# An antibody Fv against a plant SUMO-like protein

## The starting interface

We start with an antibody Fv docked on its target, small ubiquitin-related modifier 4-like from Malvoideae. All the structures and binding effects are model predictions, and experiments might tell a different story.

The target: MVGKERVTAATQSTLISLSRVKEEDPIVVKVQGQTQANTLNYWMGRNTPLRFLMRDYCERTGAVFKYTTFHVDGLRIASTKTPHDLGMEDGDIIDANSNQSGG

The starting design: VH: QVQLVQSGAEVKKPGASVKVSCKASGYTFTSYEINWVRQAPGQGLEWMGDIDAEYGFPQYDKKFQGRVTMTRDTSISTAYMELSRLRSDDTAVYYCARGSIDPDLDGELDVWGQGTTVTVSS VL: DIQMTQSPSFLSASVGDRVTITCRASQGINKDLAWYQQKPEKAPKRLIYAASTLDSGVPSRFSGSGSGTEFTLTISSLQPEDFATYYCQQTLQPPLTFGQGTKLEIK

Structure prediction before any mutation:
């Protein structure tokens, strides 16, 4: 799955709309990597599994999904959880940690 | 026993569309992905994309983006792949294959359908 | 995209021979590699995943090894039913990509 990309003028941050957002009242979720270049914003439904955000993030940043972990408030989150499951609010932040050995 | 059974062979003209079905049995359909892989005559395997069975979110190889649509119907445990604007080089056997949603097993294709031959000719 | 290159593309061997097929990835893929066997007019059958783990019911004469960018599939003593085409596949990330195949024929 690949979200639709938008570039904001103020921060050079990319806003990505995940396809098939089915819910009223979607939220923006910010994913922070280890560099500013690896920070993306996702517009998604509250009942959409974060797996789809995680896979798209890895594809765009070159991270490997199998070896990237995602955290909210320092707690690792399972890819099957939704923003609703985790009680996430608009503007909440997910931290991505990629331990890629590159070769 | 886990099984994927595909629809029968199709003969199409250039410019038409084809929709191949893949019916799953012997497992919880909504707990897995369905991948689509094709093989042109005498050629190797080419991944086309996948679809999440529970939520219906597809992911496509960029080569097929804009011509392929992957869907599913959870009430009959069936996945579909539709390829539009067919060309003669779309002649191939089209396979569905089951994939895990477990990150540790991502990309693994453990059970394959029997294949559906699609022939595109004038 | 990660490109997978197999060698050789064709291999002629006799029953009882030891056969080795190699697969090279265009970038490091750790051990995220599967091997498939395909007989004429049949679907591929997975033999090995995670580079070296045999799938259920696969004879022990098959083995896989490697990590990073270089991988091998070995058949220790070729049997008549092993004449087929073999594919490697990287399972690291989409788009999932396969080697071009190695056709193993009777000498």
């Amino acid at each position: 799955m690949v979200g639709k990309e938008r570039v904001t003028a103020a921060t050079q941050s990319t806003l990505i709309s995940l396809s098939r957002v089915k819910e009223e009242d979607p939220i923006v979720v910010k994913v922070q990597g280890q560099t500013q270049a690896n920070t993306l914003n996702y517009w998604m439904g509250r009942n959409t599994p974060l797996r789809f955000l995680m896979r798209d993030y890895c594809e765009r940043t070159g991270a490997v999904f199998k070896y990237t972990t995602f955290h909210v408030d320092g707690l690792r989150i399972a890819s099957t959880k939704t923003p609703h499951d985790l009680g996430m609010e608009d503007g909440d932040i997910i931290d991505a940690n990629s331990n890629q050995s590159g070769g | 026993q886990v099984q994927l059974v595909q629809s029968g062979a199709e003969v199409k003209k250039p410019g038409a569309s084809v929709k191949v079905s893949c019916k799953a049995s012997g497992y919880t359909f909504t707990s897995y992905e369905i991948n689509w892989v094709r093989q042109a005559p005498g050629q190797g395997l080419e991944w086309m994309g996948d679809i999440d069975a529970e939520y219906g979110f597809p992911q496509y190889d960029k080569k097929f983006q804009g011509r392929v649509t992957m869907t599913r119907d959870t009430s009959i445990s069936t996945a579909y792949m539709e390829l539009s604007r067919l060309r003669s080089d779309d002649t191939a056997v089209y396979y569905c294959a089951r994939g895990s949603i477990d990150p540790d097993l991502d990309g693994e294709l453990d059970v394959w359908g029997q294949g559906t031959t699609v022939t595109v000719s004038s | 995209d990660i490109q997978m290159t197999q060698s050789p593309s064709f291999l002629s061997a006799s029953v009882g021979d030891r056969v080795t097929i190699t697969c090279r990835a265009s970038q490091g893929i750790n051990k995220d590699l599967a091997w498939y066997q395909q007989k004429p007019e049949k679907a591929p059958k997975r033999l090995i995943y995670a580079a070296s783990t045999l799938d259920s019911g696969v004879p022990s004469r098959f083995s896989g090894s490697g990590s990073g960018t270089e991988f091998t599939l070995t058949i220790s003593s070729l049997q008549p039913e092993d004449f087929a085409t073999y594919y490697c596949q990287q399972t690291l990330q989409p788009p999932l990509t396969f080697g071009q195949g190695t056709k193993l024929e009777i000498k």

Binder residues carry H: or L: for the heavy or light chain, and target residues have no prefix. Numbering runs sequentially along each chain.

On one side, H:Glu33, H:Asp50 and H:Asp52 form salt bridges with a target helix bearing Arg51 and Arg55. H:Ile101 lies against Arg51, while H:Tyr55 and H:Phe57 gather around Phe52. On the other side, CDR-H3 and the light chain meet the target loop from Val64 to Tyr67, where L:Asp32 pairs with Lys66. We compare each variant with the best design so far, called the reference.

## CDR-H2 and CDR-L3

Our first variant combines H:Asp52Asn and H:Phe57Ile. The aspartate pairs with Arg51 and touches Phe52; the phenylalanine rests on Ser19, Arg20, Thr48 and Phe52. Predicted affinity decreases sharply, and no reliable pose emerges. Losing either the charge or the ring could be responsible.

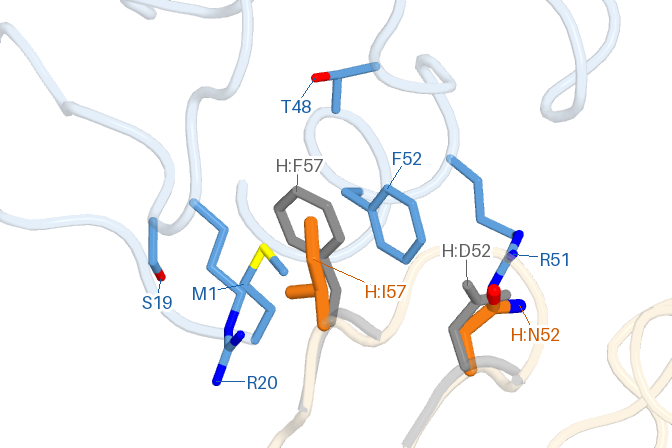
H:Asp52Asn and H:Phe57Ile are overlaid on the earlier pose near Arg20, Arg51 and Phe52, with old side chains gray, new ones orange and target residues blue. These views use one predicted model apiece and draw its polar contacts as dashes; the description keeps to bonds found in a majority of the models.

Next, H:Tyr55Phe removes the hydroxyl from a ring lying against Pro49 and Phe52. The predicted effect is neutral, and we keep tyrosine. Phenylalanine holds the same contacts and adds Arg20, suggesting that the hydroxyl matters little here.

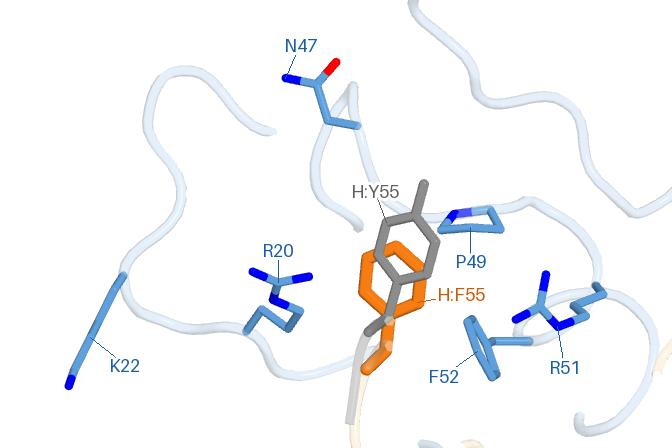
H:Tyr55Phe is shown with Arg20, Pro49 and Phe52.

L:Thr91Tyr replaces a threonine that hydrogen-bonds to Lys66 through both backbone and side chain. Predicted affinity is about the same, so the reference stands. Tyrosine makes no lasting target contact, and L:Asp32 loses its hydrogen bond to Tyr67. New packing between L:Leu92 and Lys66 may compensate.

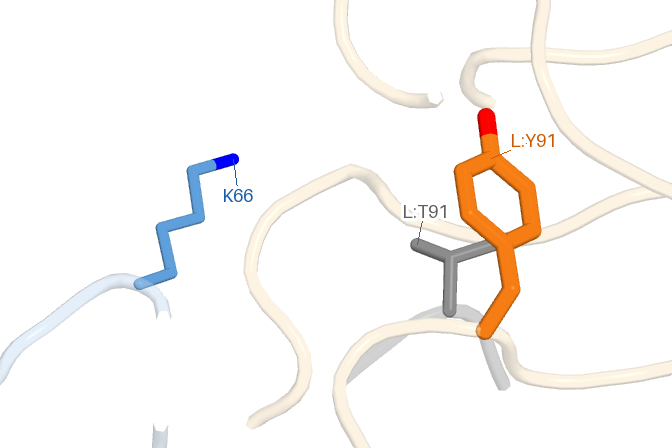
L:Thr91Tyr appears beside Lys66.

## Around target Lys66

Now take H:Asp104Glu with H:Asp106Phe. The first aspartate only grazes Lys66, while the second hydrogen-bonds to it through the backbone. The pair is predicted to improve binding and becomes the reference.

H:Glu104 remains peripheral. H:Phe106 keeps the backbone bond and adds packing against Lys66, and H:Gln59 gains a hydrogen bond to Arg55. A ring can suit the hydrocarbon stretch of a lysine, but we cannot credit either change alone.

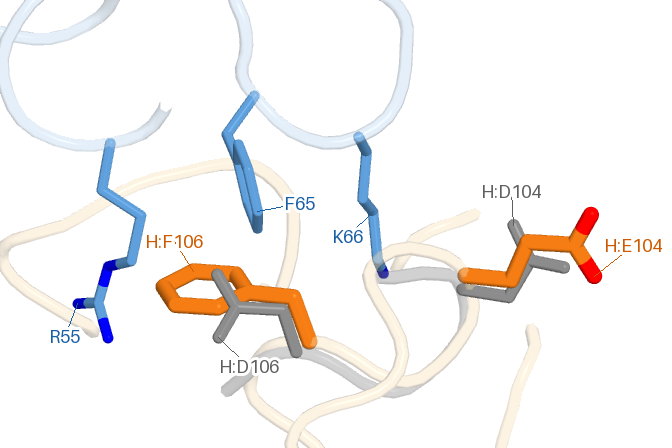
H:Asp104Glu and H:Asp106Phe are shown with Arg55, Phe65 and Lys66.

L:Asp32Pro changes a residue that forms a salt bridge with Lys66, hydrogen-bonds to Tyr67 and nestles against both. The calculation strongly disfavors it. Proline retains only packing with Lys66, although H:Phe106 now reaches Arg55. The missing charge pair is a likely cause, and proline may also strain the loop.

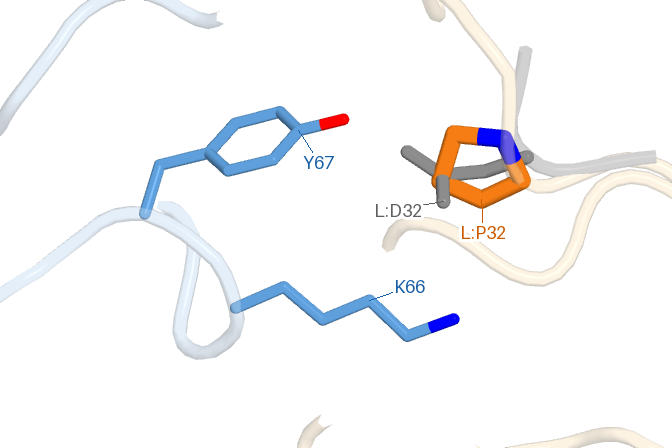
L:Asp32Pro is drawn with Lys66 and Tyr67.

With L:Thr91Trp, we revisit the threonine that hydrogen-bonds to Lys66. The predicted effect is strongly negative. Tryptophan hardly reaches the lysine. H:Phe106 gains contact with Arg55, but hydrogen bonds vanish between H:Phe106 and Lys66, H:Gln59 and Arg55, and L:Asp32 and Tyr67. Since tyrosine was tolerated in the starting design, the bigger ring probably costs more by disturbing its neighbors than by removing threonine's bonds.

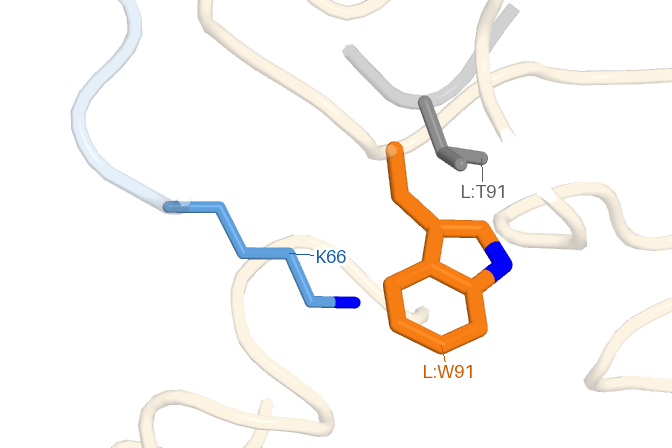
L:Thr91Trp is shown alongside Lys66.

H:Asp52Ala with L:Asp32Gln alters the salt-bridge partners of Arg51 and Lys66 together. This is predicted to impair binding severely. The complex cannot be modelled with confidence, so we can only suspect that the lost charges are responsible.

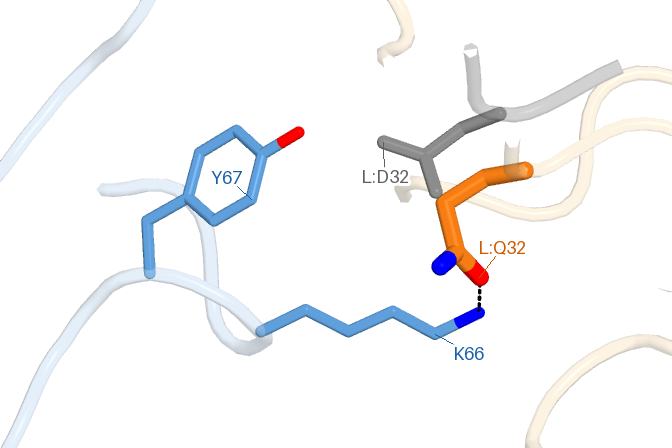
L:Asp32Gln appears with Lys66 and Tyr67.

## The heavy-chain loops

Consider H:Gln59Asn with H:Pro103Leu. The glutamine touches and hydrogen-bonds to Arg55, and the proline sits against Phe65. Predicted affinity hardly moves, and neither change is kept. The shorter asparagine still touches Arg55 but loses the bond, while leucine contacts Phe65 and Ser79. A small loss and a small gain may cancel.

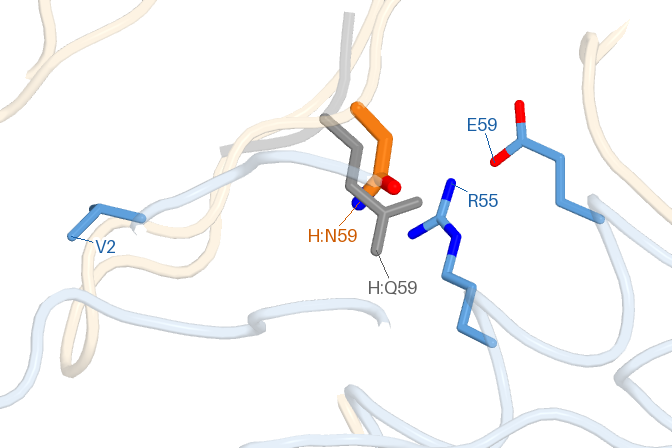
H:Gln59Asn is drawn with Val2, Arg55 and Glu59.

Another variant joins H:Phe57Trp to H:Ile101Ser. In this reference, the phenylalanine contacts Val2, Thr48 and Phe52, and the isoleucine leans on Arg51. Predicted affinity decreases greatly, with no trustworthy pose to inspect. Crowding by tryptophan and lost packing at serine are both plausible.

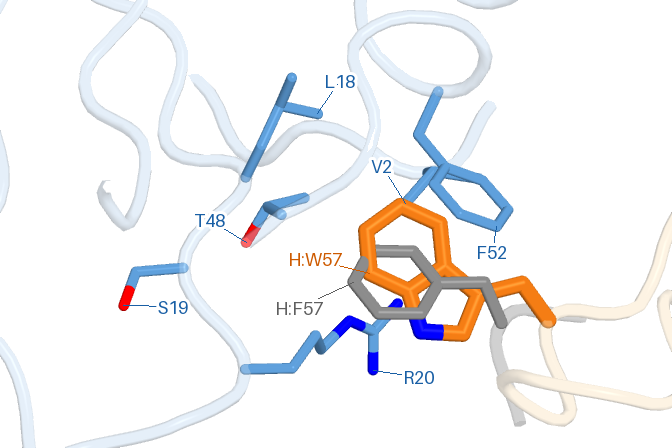
H:Phe57Trp is shown among Val2, Arg20, Thr48 and Phe52.

H:Pro103Gln, on its own, replaces the proline beside Phe65. The calculation favors it, and it joins the reference. Glutamine lies against Phe65 and Lys66 and hydrogen-bonds to the backbone of Phe65 and Thr68. Elsewhere, L:Asn30 gains a bond to the Gly102 backbone.

An amide can both donate and accept hydrogen bonds, which probably suits this stretch of target backbone. The leucine we saw earlier has no such group.

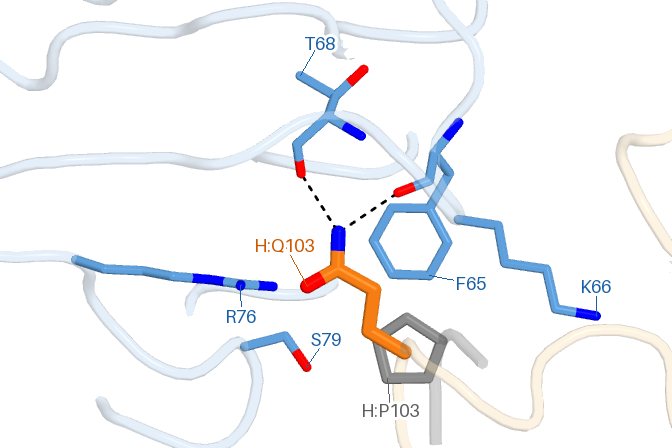
H:Pro103Gln appears with Phe65, Lys66 and Thr68.

H:Asp52Glu lengthens the acid that pairs with Arg51 and touches Phe52. The predicted effect is negative. Glutamate still meets Phe52, but the salt bridge disappears, as does the bond from L:Asn30 to Gly102. Apparently charge is not enough: the carboxylate also has to sit at a suitable distance.

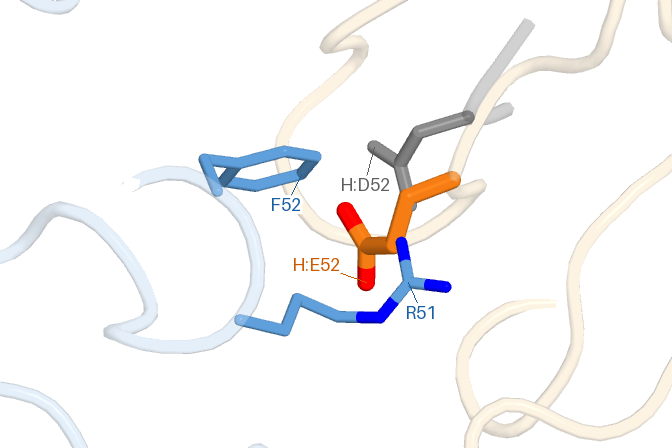
H:Asp52Glu is drawn beside Arg51 and Phe52.

Now we pair H:Gln103Asn with L:Gln93Ile. The heavy-chain glutamine bonds to the backbone of Phe65 and Thr68, and the light-chain one touches Val64. This variant is predicted to impair binding substantially. Isoleucine still touches Val64, whereas asparagine keeps only packing with Phe65. The shorter amide may be unable to reach the backbone, though the light-chain change could contribute too.

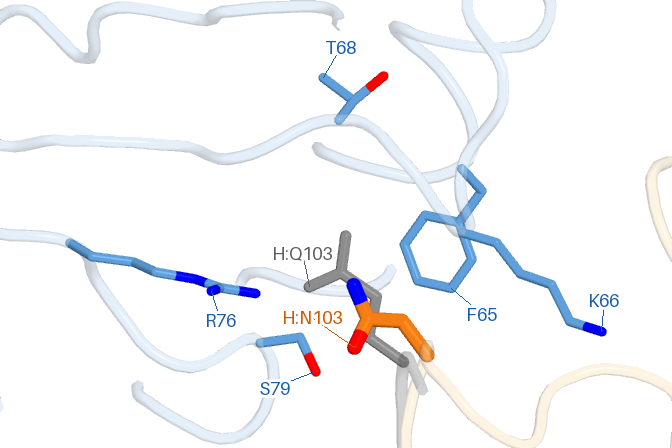
H:Gln103Asn is shown with Phe65, Lys66 and Thr68.

H:Tyr55Thr replaces a tyrosine that covers Pro49 and Phe52 and, in this reference, hydrogen-bonds to the Asn47 backbone. Predicted affinity decreases. Threonine reaches only Pro49, and H:Asp52 also loses touch with Phe52, although H:Glu54 gains a salt bridge with Arg51. Given that phenylalanine was tolerated, the ring seems to be the useful part.

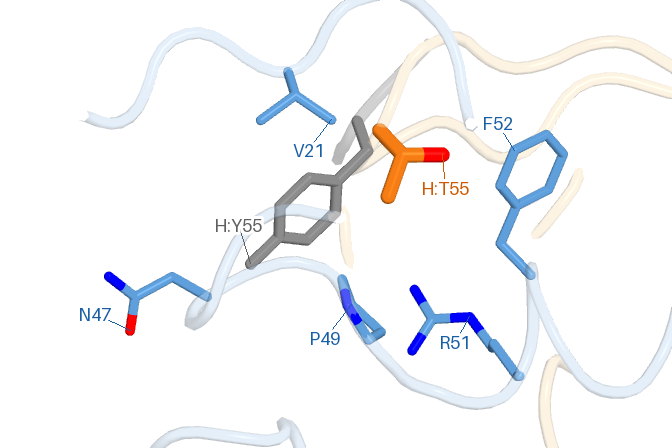
H:Tyr55Thr appears with Asn47, Pro49 and Phe52.

Next come H:Asp52Pro and H:Phe106Met. The aspartate engages Arg51 and Phe52; the phenylalanine now lies against Arg55, Phe65 and Lys66. The pair is heavily disfavored by the calculation.

Proline just brushes Arg51, and methionine keeps only the Phe65 contact and the backbone bond to Lys66. H:Glu33 switches from Arg55 to Arg51, H:Tyr55 leaves Phe52, and H:Ile101 leaves Arg51. This suggests a broadly disturbed fit on the helix, which we cannot assign to one change.

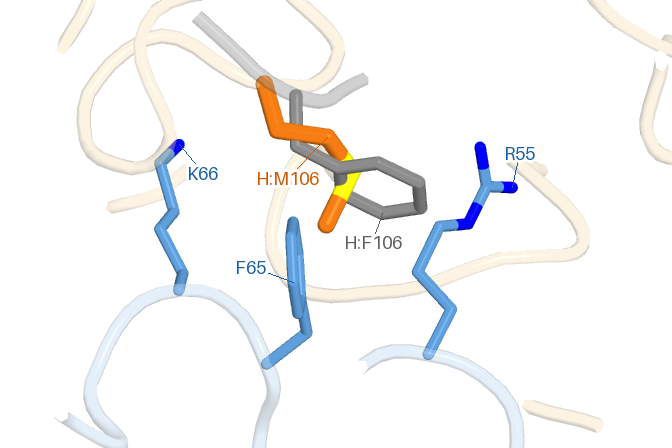
H:Phe106Met is drawn with Arg55, Phe65 and Lys66.

## CDR-H3 and its neighbors

H:Phe106Asp with H:Gly107Tyr changes that same phenylalanine and an adjacent glycine with no persistent target contact. The predicted effect is negative. Aspartate forms a salt bridge with Arg55 but gives up the packing and the backbone bond to Lys66, while tyrosine merely skims Arg55, Phe65 and Lys66. H:Gln59 and L:Asn30 also lose contacts. The loop may have shifted.

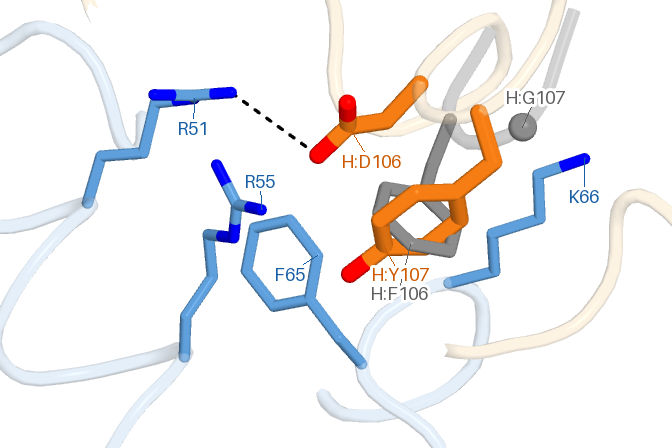
H:Phe106Asp and H:Gly107Tyr are shown with Arg55, Phe65 and Lys66.

H:Ile101Asp with L:Asp32Asn puts an acid where isoleucine meets Arg51 and removes the acid facing Lys66 and Tyr67. Predicted affinity decreases steeply. The new aspartate touches Arg51 without forming a salt bridge. Asparagine hydrogen-bonds to Lys66 but loses the charge pairing and Tyr67. Either change could be costly, and added packing by H:Tyr55 and L:Leu92 apparently cannot compensate.

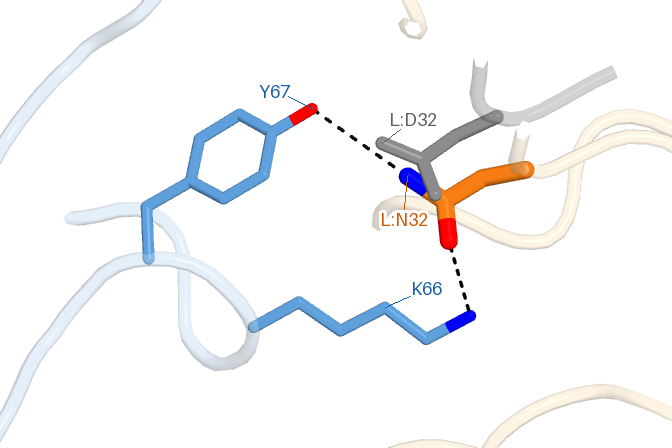
L:Asp32Asn appears beside Lys66 and Tyr67.

H:Ile101Asn changes only the isoleucine resting on Arg51. It is predicted to impair binding. Asparagine still touches Arg51, and L:Asn30 loses its bond to Gly102, so the local contacts explain little. Perhaps a nonpolar side chain better suits the arginine's hydrocarbon stem.

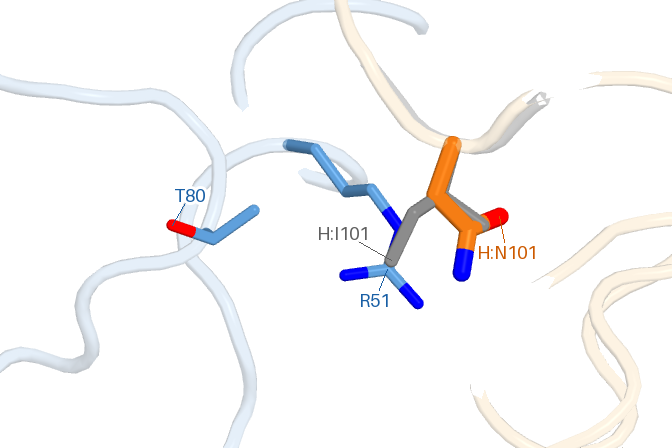
H:Ile101Asn is drawn with Arg51 and Thr80.

H:Phe106Asp alone restores the starting residue in place of the ring against Arg55, Phe65 and Lys66. Predicted affinity is essentially unchanged, and the reference keeps phenylalanine. Aspartate touches Phe65 and preserves the backbone bond to Lys66. H:Glu33 gains a salt bridge with Arg51, while H:Gln59 loses packing with Arg55 and L:Asn30 its bond to Gly102.

The ring therefore looks dispensable in this setting. We can also infer that H:Gly107Tyr was the costly part of the earlier pair, perhaps because the loop needs glycine's small size or flexibility.

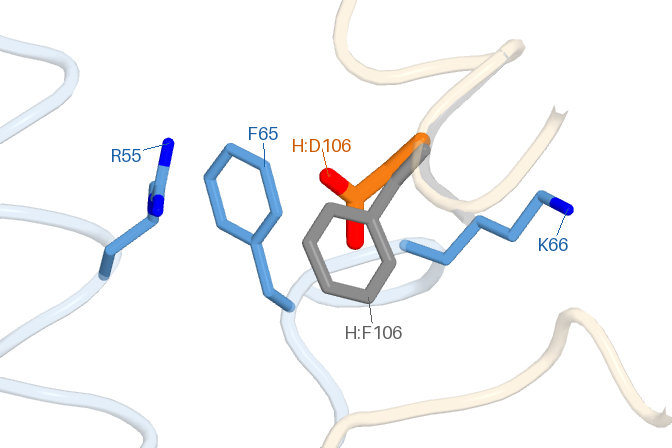
H:Phe106Asp is shown beside Arg55, Phe65 and Lys66.

## The whole interface

The best design overall carries H:Pro103Gln, H:Asp104Glu and H:Asp106Phe. Its predicted binding is far better than that of the starting design, and its interface is modelled with moderate confidence.

Its sequence: VH: QVQLVQSGAEVKKPGASVKVSCKASGYTFTSYEINWVRQAPGQGLEWMGDIDAEYGFPQYDKKFQGRVTMTRDTSISTAYMELSRLRSDDTAVYYCARGSIDQELFGELDVWGQGTTVTVSS VL: DIQMTQSPSFLSASVGDRVTITCRASQGINKDLAWYQQKPEKAPKRLIYAASTLDSGVPSRFSGSGSGTEFTLTISSLQPEDFATYYCQQTLQPPLTFGQGTKLEIK

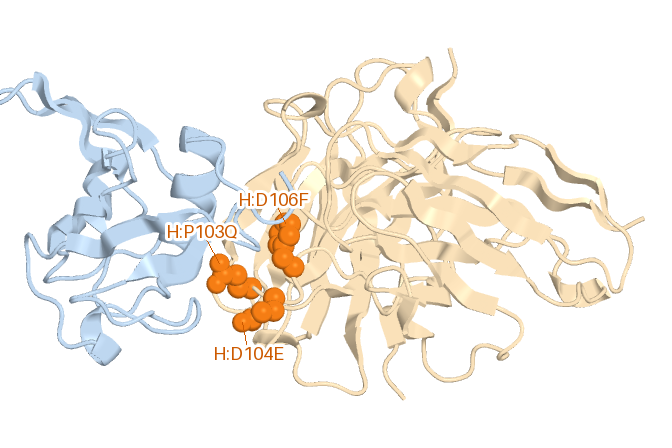
The whole complex shows the target in pale blue and the binder in pale orange, with side chains that differ from the start as orange spheres.

So what does this target want? The predictions favor well-placed acids facing its basic residues, especially H:Asp52 at Arg51 and L:Asp32 at Lys66. Every variant that alters either is disfavored, although many carry a second change. H:Glu33 and H:Asp50 pair with Arg55, and H:Glu108 with Lys66, but these go untested.

Around those charges, the predictions favor an aromatic ring at H:55 over Pro49 and Phe52, a nonpolar residue at H:101, and a glutamine at H:103 that reaches the backbone of Phe65 and Thr68. They support keeping H:Phe57, though it is never changed alone. At H:106, the backbone bond to Lys66 seems to matter more than the side chain.

They argue against tryptophan at L:91, a bulky replacement for H:Gly107, and neutralizing the key aspartates. Even a change that preserves charge can lower predicted affinity when it moves that charge away from its partner.